Client: What is the target, and what are we starting from? Here is the target sequence: MILLDTDIFIDHLRNVKSALDFFESLQQRDDVFFSAITEAELIAGSENNDPEKKEVLLHFLFCWNKIEVTNPIAVLAGDLKRKYNFLLPDAIIAATALHNNMEILTRNLKDFKKIKGLIVKAPY
And the starting binder, a nanobody: QVQLVESGGGLVQPGGSLRLSCAASGFTFTRYVMNWYRQVPGQGLEWVTSINNNGNTQYADSVKGRFTVSRDNPKSTVSLQMNSLKPEDTGVYYCMAFGKLIFAPRHWGQGTQVTVSS

Predicted starting complex, target first:
């Protein structure tokens, strides 16, 4: 099971070729996840003032598996943020992966690799 | 070539039921979110419901609790069970496929007419 960091979705939305190829390679899998915090980060983009663009984004995210920020994940994220001095969205993503025994795919290997017990890989 | 063919529309009295079907071909059905939209007279195109690859569903507030979307991946079909139909549900219902890649083209059917009237 893999958890995609927000940056991978941002690259896809920006038409970055390596991200397009990466997402294409994932289409046959049913064990690809993202955090609800990633949805929040993506929706916060100013392009989503256009209702049509927001609808397209929400439909796209509906193609993939979302994990909610539950009470246990939120508590663990707080601990990770304090211990490793993360920004809160990154702490939530790391906590989601640890709580659910997932590997994180991210371009930010340096920051996530600090966390003991977390498997972190680059997507491309 | 991609085809989406809707069927099952018709005339029904208020409070009645209809089951719409959409047969898909020419693409990898399991890679797509399947959607129902409707064109209501005097209004624009309205999203009705979606069902993703894993069978998770979303519904417009106006149909929630009355409509049920389902898919049969081996048969490449999506269905819409419409219960407790109201005159406001009258319109042309379209099946639409949206792929897992945000820039992939959307595929639309030609629609099926649903009329709810005494």

Consultant: The target is ribonuclease VapC from the DPANN group, possibly one domain of it; VapC proteins are typically the toxin half of toxin-antitoxin pairs. Residue numbers simply count along each chain shown, so the nanobody numbers follow no antibody scheme. All structures and binding effects discussed here are computed by a prediction model, not measured in a laboratory.

Client: What does the site look like?

Consultant: It is mostly helical. Target residues Leu13, Leu20, Phe23, Val56, Phe60, Phe62 and Cys63 offer greasy surface, while His12, Glu24, Gln27, Glu55 and His59 add polar groups. Loop residues Asn15, Gln28, Arg29, Asp30 and Trp64 lie around them, with Asn65 on a strand. In the starting model, binder CDR3 residues Phe98 to Phe103 cover much of this, CDR2 rests on Phe62, and CDR1 reaches Gln27, Gln28 and Cys63. This design is the first reference.

Client: Take two CDR3 replacements together, Phe98Leu and Leu101Lys. How does that variant do?

Consultant: It ranks lower, so the reference stays. Phe98 touches target residues Val56, His59, Phe60 and Cys63; Leu98 keeps only His59. Leu101 sits against His12, Phe23, Glu24 and Gln27, whereas Lys101 forms a salt bridge with Glu24. One new charge pair probably doesn't repay the lost greasy contact.

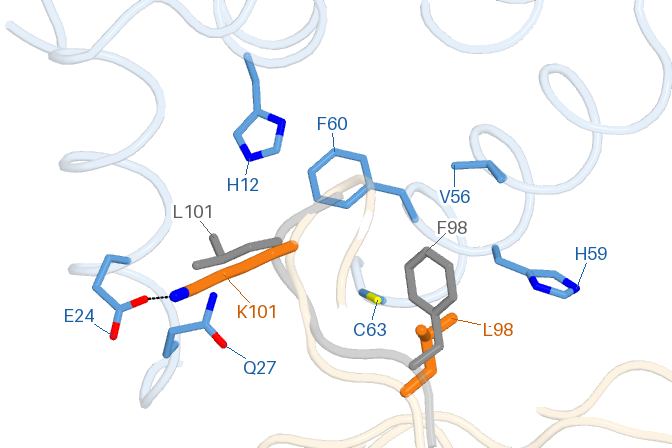
Phe98Leu and Leu101Lys, old side chains gray and new ones orange, near target residues (blue) including His12, Glu24, His59 and Phe60. Only one of the repeated predictions is pictured each time, with dashes for its possible hydrogen bonds; the text follows the consensus of the predictions, so the two can differ.

Client: And Ile102Val with Phe103Ile, also in CDR3?

Consultant: This variant ranks far lower, and the reference is unchanged. Ile102 nestles among His12, Leu13, Val56 and Phe60, and its backbone hydrogen-bonds to His12; Phe103 covers Leu13, Asn15 and Leu20. The model can't place the variant with confidence, so there are no new contacts to compare. Both replacements are smaller, which may leave this greasy patch poorly filled.

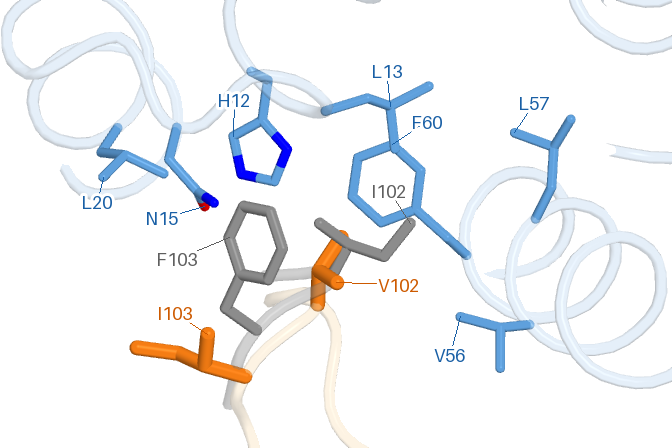
Ile102Val and Phe103Ile beside target residues His12, Leu13, Leu20, Val56 and Phe60.

Client: What about larger or more polar rings there: Leu101Phe and Phe103Tyr?

Consultant: The calculation disfavors the pair, and the reference holds. Phe101 touches His12 and Leu20 but gives up Phe23, Glu24 and Gln27, while Tyr103 keeps only Leu20 of its three partners. Lys100 also loses its side-chain hydrogen bond to the Gln27 backbone and its backbone bond to Trp64. The larger ring at 101 perhaps fits less well than leucine.

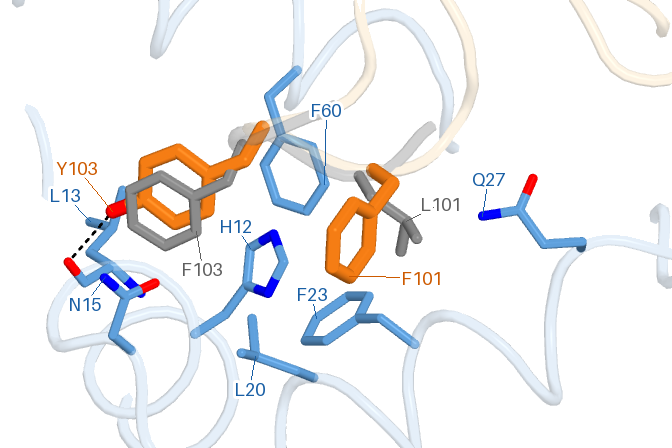
Leu101Phe and Phe103Tyr near target residues His12, Leu13, Leu20, Phe23 and Gln27.

Client: Next, Asn56Lys in CDR2 with Phe103Asn in CDR3?

Consultant: It ranks about level with the reference, which therefore stays. Lys56 still lies on Phe62, as Asn56 does. Phe103 gives up its packing on Leu13, Asn15 and Leu20, but Asn103 hydrogen-bonds to Asn15. That polar pairing may offset the lost ring, though the two edits can't be separated.

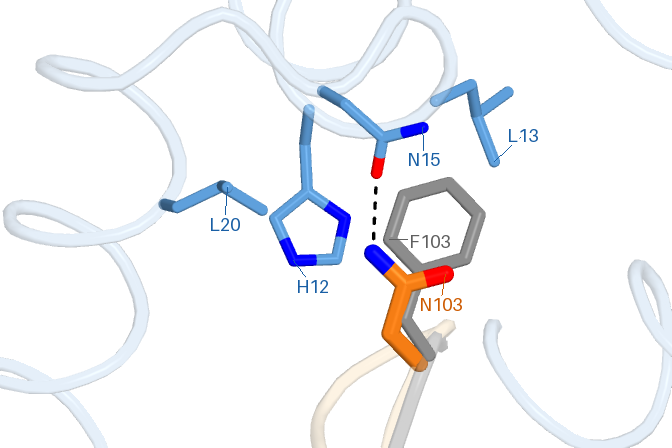
Phe103Asn near target residues His12, Leu13, Asn15 and Leu20.

Client: Then Thr28Asp in CDR1 and Lys100Tyr in CDR3?

Consultant: Again there is no real change in rank, and the reference remains. Residue 28 has only marginal contact with Gln28 of the target in either form. Lys100 hydrogen-bonds to the backbones of Gln27 and Arg29 and lies against Gln27, Cys63 and Trp64. Tyr100 instead covers Glu24, Gln27 and Trp64 and hydrogen-bonds to Gln27. Tyrosine is both aromatic and polar, which may be why it substitutes reasonably well.

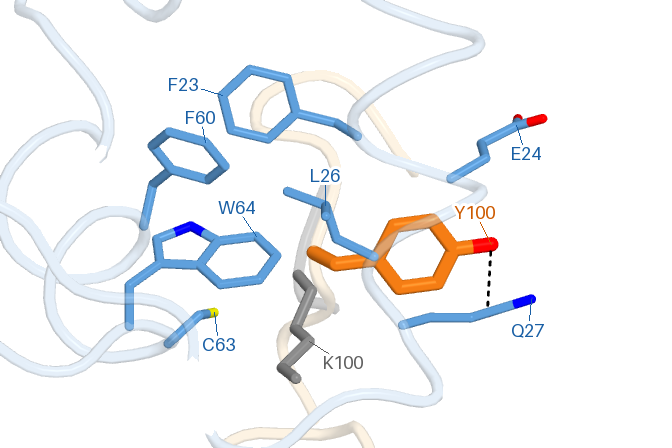
Lys100Tyr near target residues Glu24, Gln27, Cys63 and Trp64.

Client: Arg31Leu in CDR1, with Ser50Thr and Asn53Arg in CDR2?

Consultant: The variant ranks lower, and none of the three is kept. Leu31 still rests on Gln27 and Gln28, and Thr50 still touches Phe62. Arg53 gains a hydrogen bond to the Gln27 backbone, where Asn53 only grazes Cys63. Against that, Val33 loses Phe62 and Lys100 loses its bond to the Arg29 backbone. Those losses may outweigh the gain, but the contacts don't single out a culprit.

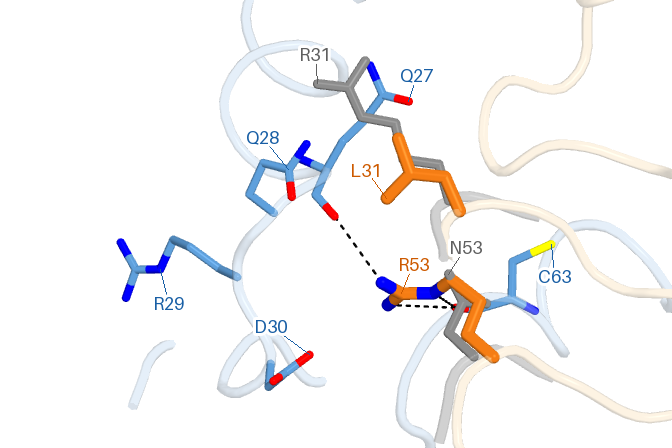
Arg31Leu and Asn53Arg near target residues Gln27, Gln28, Arg29, Asp30 and Cys63.

Client: How about aromatics at three places: Ser50Phe and Asn52Tyr in CDR2, plus Gly99Phe in CDR3?

Consultant: This one ranks far lower, leaving the reference in place. Ser50 and Asn52 both sit on Phe62, Asn52 also hydrogen-bonds to that residue's backbone, and Gly99 lies close to Cys63. No trustworthy placement emerges for the variant. Three much bulkier side chains are probably too many for the space available, though which one matters most is unknown.

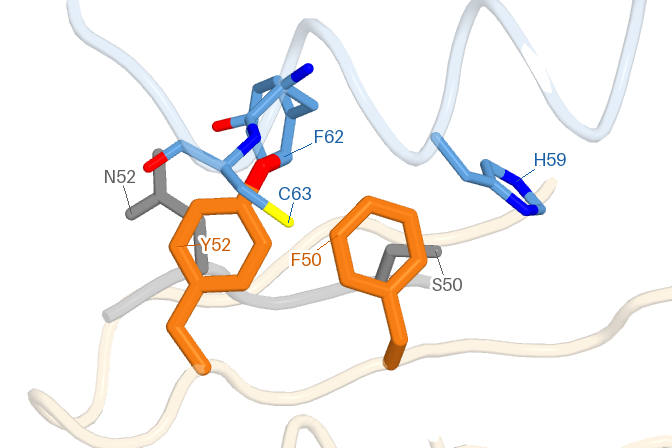
Ser50Phe and Asn52Tyr near target residues His59, Phe62 and Cys63.

Client: Asn52Lys in CDR2 with Phe103Gly in CDR3?

Consultant: The calculation disfavors it, so the reference is retained. Lys52 keeps the bond to the Phe62 backbone and adds one to Trp64's. Gly103, lacking a side chain, holds no steady contact where Phe103 covers Leu13, Asn15 and Leu20. Bonds from Tyr37 to Glu55 and from Asn54 to Asn65 also vanish, as does Asn56's packing on Phe62. The emptied position 103 is a plausible contributor.

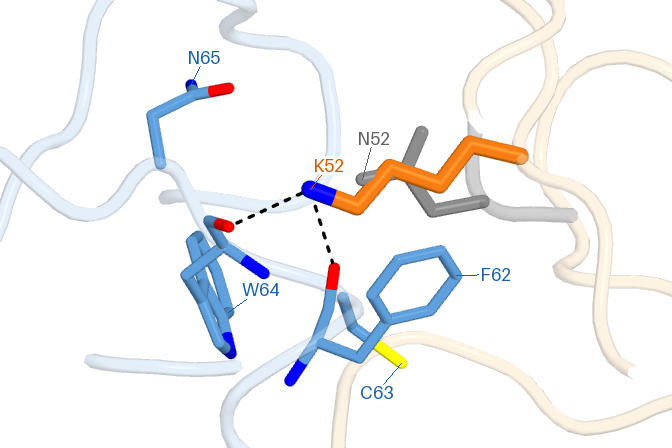
Asn52Lys near target residues Phe62, Cys63, Trp64 and Asn65.

Client: Three CDR3 replacements now: Lys100Pro, Ile102Val and Arg106Gly?

Consultant: It ranks far lower, and the reference stands. Lys100 provides side-chain and backbone hydrogen bonds, Ile102 fills the patch around Leu13 and Val56, and Arg106 lies near Val56. The variant has no reliable modelled position, so its contacts can't be read. Proline cannot supply lysine's charged side chain, which may contribute, but the edits are entangled.

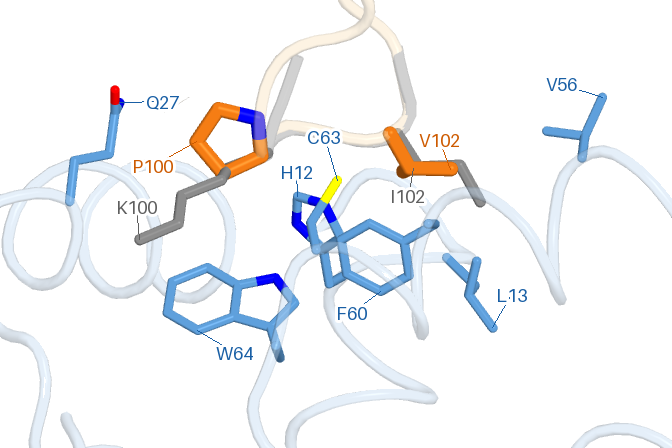
Lys100Pro and Ile102Val near target residues His12, Leu13, Gln27, Val56 and Trp64.

Client: Asn56Leu in CDR2 together with Ile102Phe in CDR3?

Consultant: The variant ranks far higher and becomes the reference, carrying both edits. Leu56 stays on Phe62. Phe102 keeps every partner of Ile102: His12, Leu13, Val56 and Phe60, plus the backbone bond to His12. Arg31 gains a hydrogen bond to Gln28, and Phe103 now also touches His12. More greasy surface against greasy neighbors is a likely reason, though the two edits share the credit.

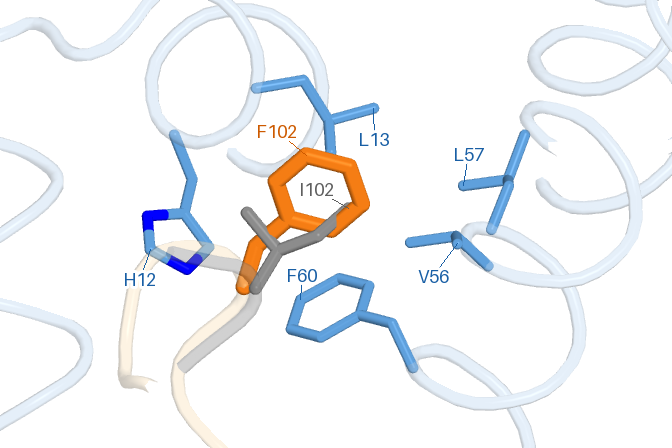
Ile102Phe near target residues His12, Leu13, Val56, Leu57 and Phe60.

Client: On that new reference, Asn52Leu, Gly99Val and Phe103Ile?

Consultant: It ranks lower, so the reference is kept. Leu52 touches Phe62 and Cys63 but loses the hydrogen bond to the Phe62 backbone. Val99 shifts from the neighborhood of Phe60 and Cys63 to that of Gln27. Ile103 keeps Asn15 but not His12 or Leu13, and Val33 loses Phe62 and Cys63. Leucine's inability to make a side-chain hydrogen bond may be part of the cost.

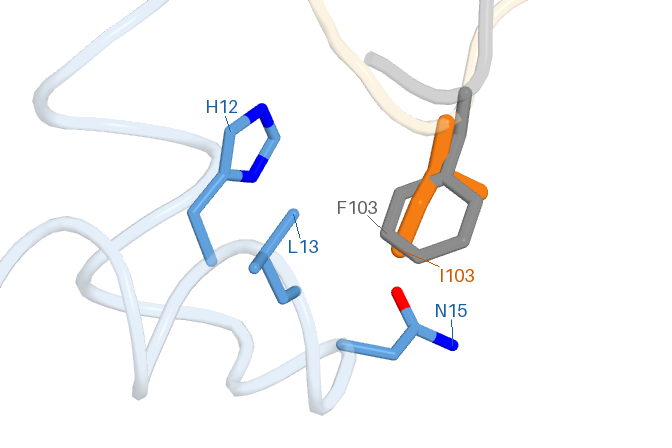
Phe103Ile near target residues His12, Leu13 and Asn15.

Client: Asn52Arg and Gln58Arg in CDR2, with Leu101Ser in CDR3?

Consultant: The calculation disfavors this variant, and the reference stays. Arg52 remains on Phe62 but trades its backbone bond there for one to Asn65, displacing Asn54's bond to that residue. Arg58 still covers Phe62. Leu101 packs on Phe23, Glu24 and Gln27, while Ser101 merely skims His12 and Phe60. Serine is small and polar, so it probably covers this surface poorly.

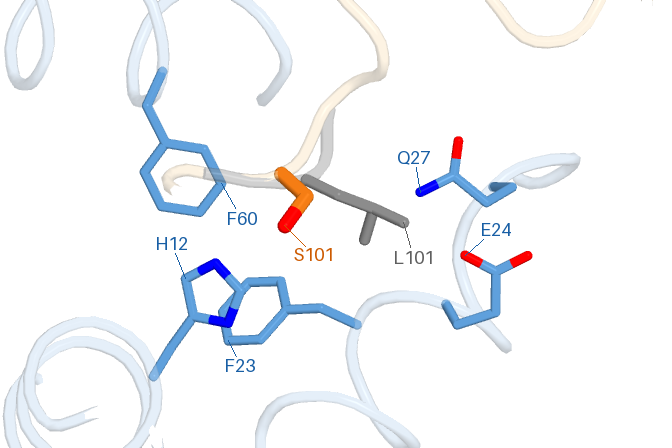
Leu101Ser near target residues His12, Phe23, Glu24, Gln27 and Phe60.

Client: Phe98Asn and Lys100Arg, both in CDR3?

Consultant: Together they rank higher and join the reference. Phe98 lies on Val56, His59 and Phe60; Asn98 keeps His59 and adds a hydrogen bond to its backbone. Arg100 retains lysine's bonds to the Gln27 and Arg29 backbones and adds Cys63's. Tyr37 also gains a bond to His59, and Phe102 reaches Leu57. The extra polar contacts may outweigh the lost ring, but neither edit is isolated.

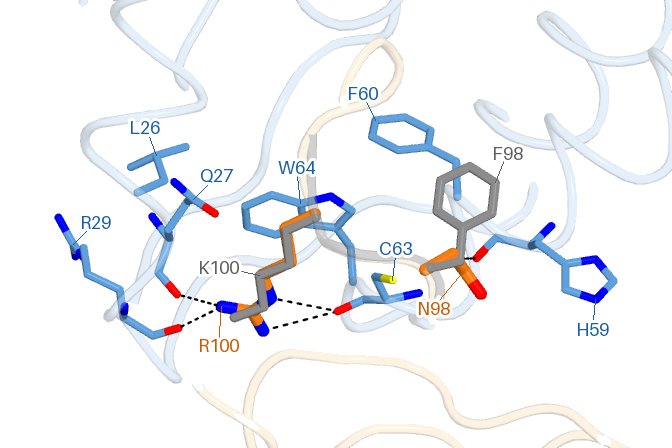
Phe98Asn and Lys100Arg near target residues Gln27, Arg29, His59, Cys63 and Trp64.

Client: From there, Asn98Met, Gly99Leu and Arg100Asp?

Consultant: This variant ranks far lower, and the reference is unchanged. Asn98 holds His59, Gly99 sits near Phe60 and Cys63, and Arg100 binds three target backbones in the model. With the replacements, the prediction finds no dependable arrangement. Asp100 reverses the charge at a well-connected position, one possible cause among three.

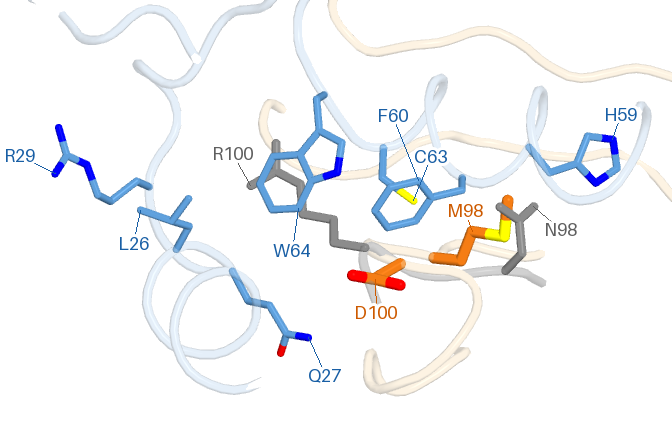
Asn98Met and Arg100Asp near target residues Gln27, Arg29, His59, Cys63 and Trp64.

Client: Two modest CDR1 replacements, Val33Leu and Asn35Asp?

Consultant: They rank far lower, so the reference holds. Leu33 still packs on Phe62 and Cys63, and Asp35 still hydrogen-bonds to His59. The losses are elsewhere: Arg31 drops its bond to the Gln28 backbone and its salt bridge with Asp30, and Tyr37 its bond to His59. These contacts don't fully explain so large a fall.

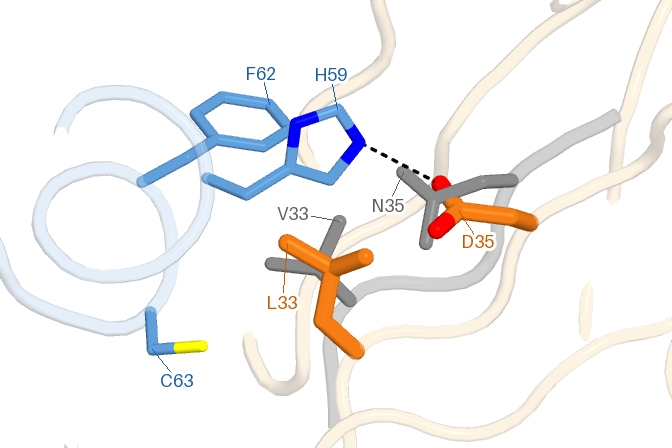
Val33Leu and Asn35Asp near target residues His59, Phe62 and Cys63.

Client: Arg31Phe and Val33Ala in CDR1, with Arg100Lys returning CDR3 to its original residue?

Consultant: The trio ranks higher and is carried forward. Phe31 lies across Gln27 and Gln28, giving up Arg31's salt bridge with Asp30 and bond to the Gln28 backbone. Ala33 only brushes Phe62 and Cys63. Lys100 loses the Cys63 bond but keeps those to Gln27, Arg29 and Trp64. Asn53 now touches Cys63, and Leu101 reaches Leu20. Phenylalanine's broad surface may help, but the contacts don't settle which edit matters.

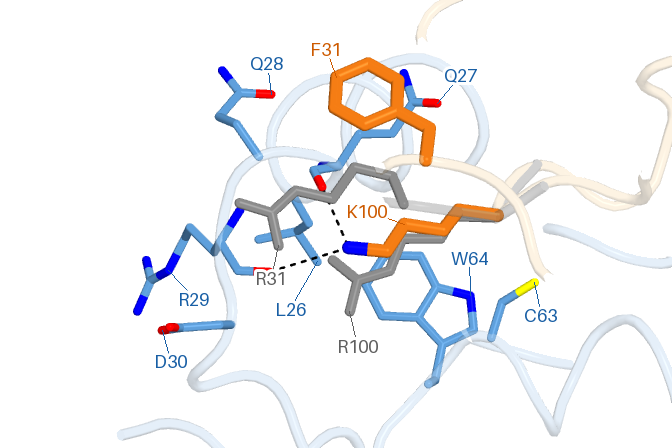
Arg31Phe and Arg100Lys near target residues Gln27, Gln28, Arg29, Asp30 and Trp64.

Client: Finally, tyrosine twice in CDR3: Asn98Tyr and Leu101Tyr?

Consultant: It ranks far lower, and the reference stays. Tyr98 covers His59 and Phe60 but loses the bond to the His59 backbone. Tyr101 touches His12 and Leu20, abandoning Phe23, Glu24 and Gln27. Asn35's bond to His59 and Arg106's salt bridge with Glu55 disappear too. Two bulkier side chains may disturb the surrounding fit.

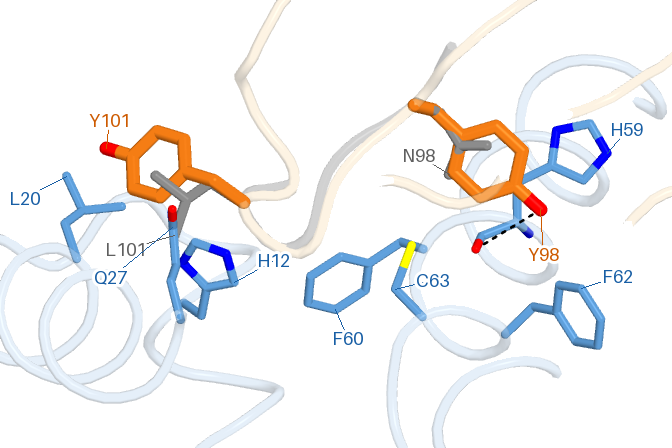
Asn98Tyr and Leu101Tyr near target residues His12, Leu20, Gln27, His59 and Phe60.

Client: So which design ends up best?

Consultant: The reference carrying Arg31Phe, Val33Ala, Asn56Leu, Phe98Asn and Ile102Phe. It ranks far higher than the start, with a confidently predicted interface. Its sequence is: QVQLVESGGGLVQPGGSLRLSCAASGFTFTFYAMNWYRQVPGQGLEWVTSINNNGLTQYADSVKGRFTVSRDNPKSTVSLQMNSLKPEDTGVYYCMANGKLFFAPRHWGQGTQVTVSS

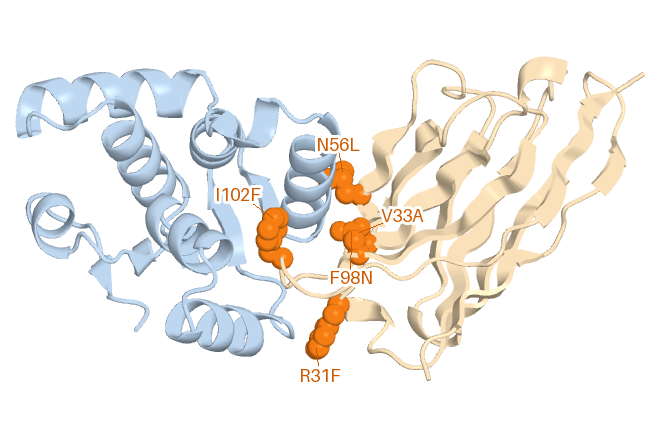
The whole final complex, target pale blue and binder pale orange, with the side chains that differ from the start as orange spheres.

Client: What does this target want from a binder?

Consultant: The predictions favor a greasy CDR3 core. Position 102 wants a large hydrophobic side chain against His12, Leu13, Val56 and Phe60: phenylalanine appears in the big gain, valine in two big losses. Position 101 favors leucine; lysine, serine, phenylalanine and tyrosine all came in lower-ranked variants. Position 103 suits phenylalanine, though asparagine held level; avoid glycine or isoleucine.

Polar groups matter around that core. Position 100 favors lysine or arginine for the Gln27 and Arg29 backbones; tyrosine is tolerated, while proline and aspartate look risky. At 98, asparagine suits His59 better than the leucine, methionine or tyrosine tried, as far as mixed edits can show. In CDR2, keep Asn52 for the Phe62 backbone and a small Ser50, with leucine at 56 over Phe62.

Keep Gly99, since every larger replacement came with a drop. In CDR1, phenylalanine at 31 and alanine at 33 look favorable, and Asn35 is worth leaving alone. Most of these edits traveled in company, so treat each single-position lesson as a lead to test, not a settled rule.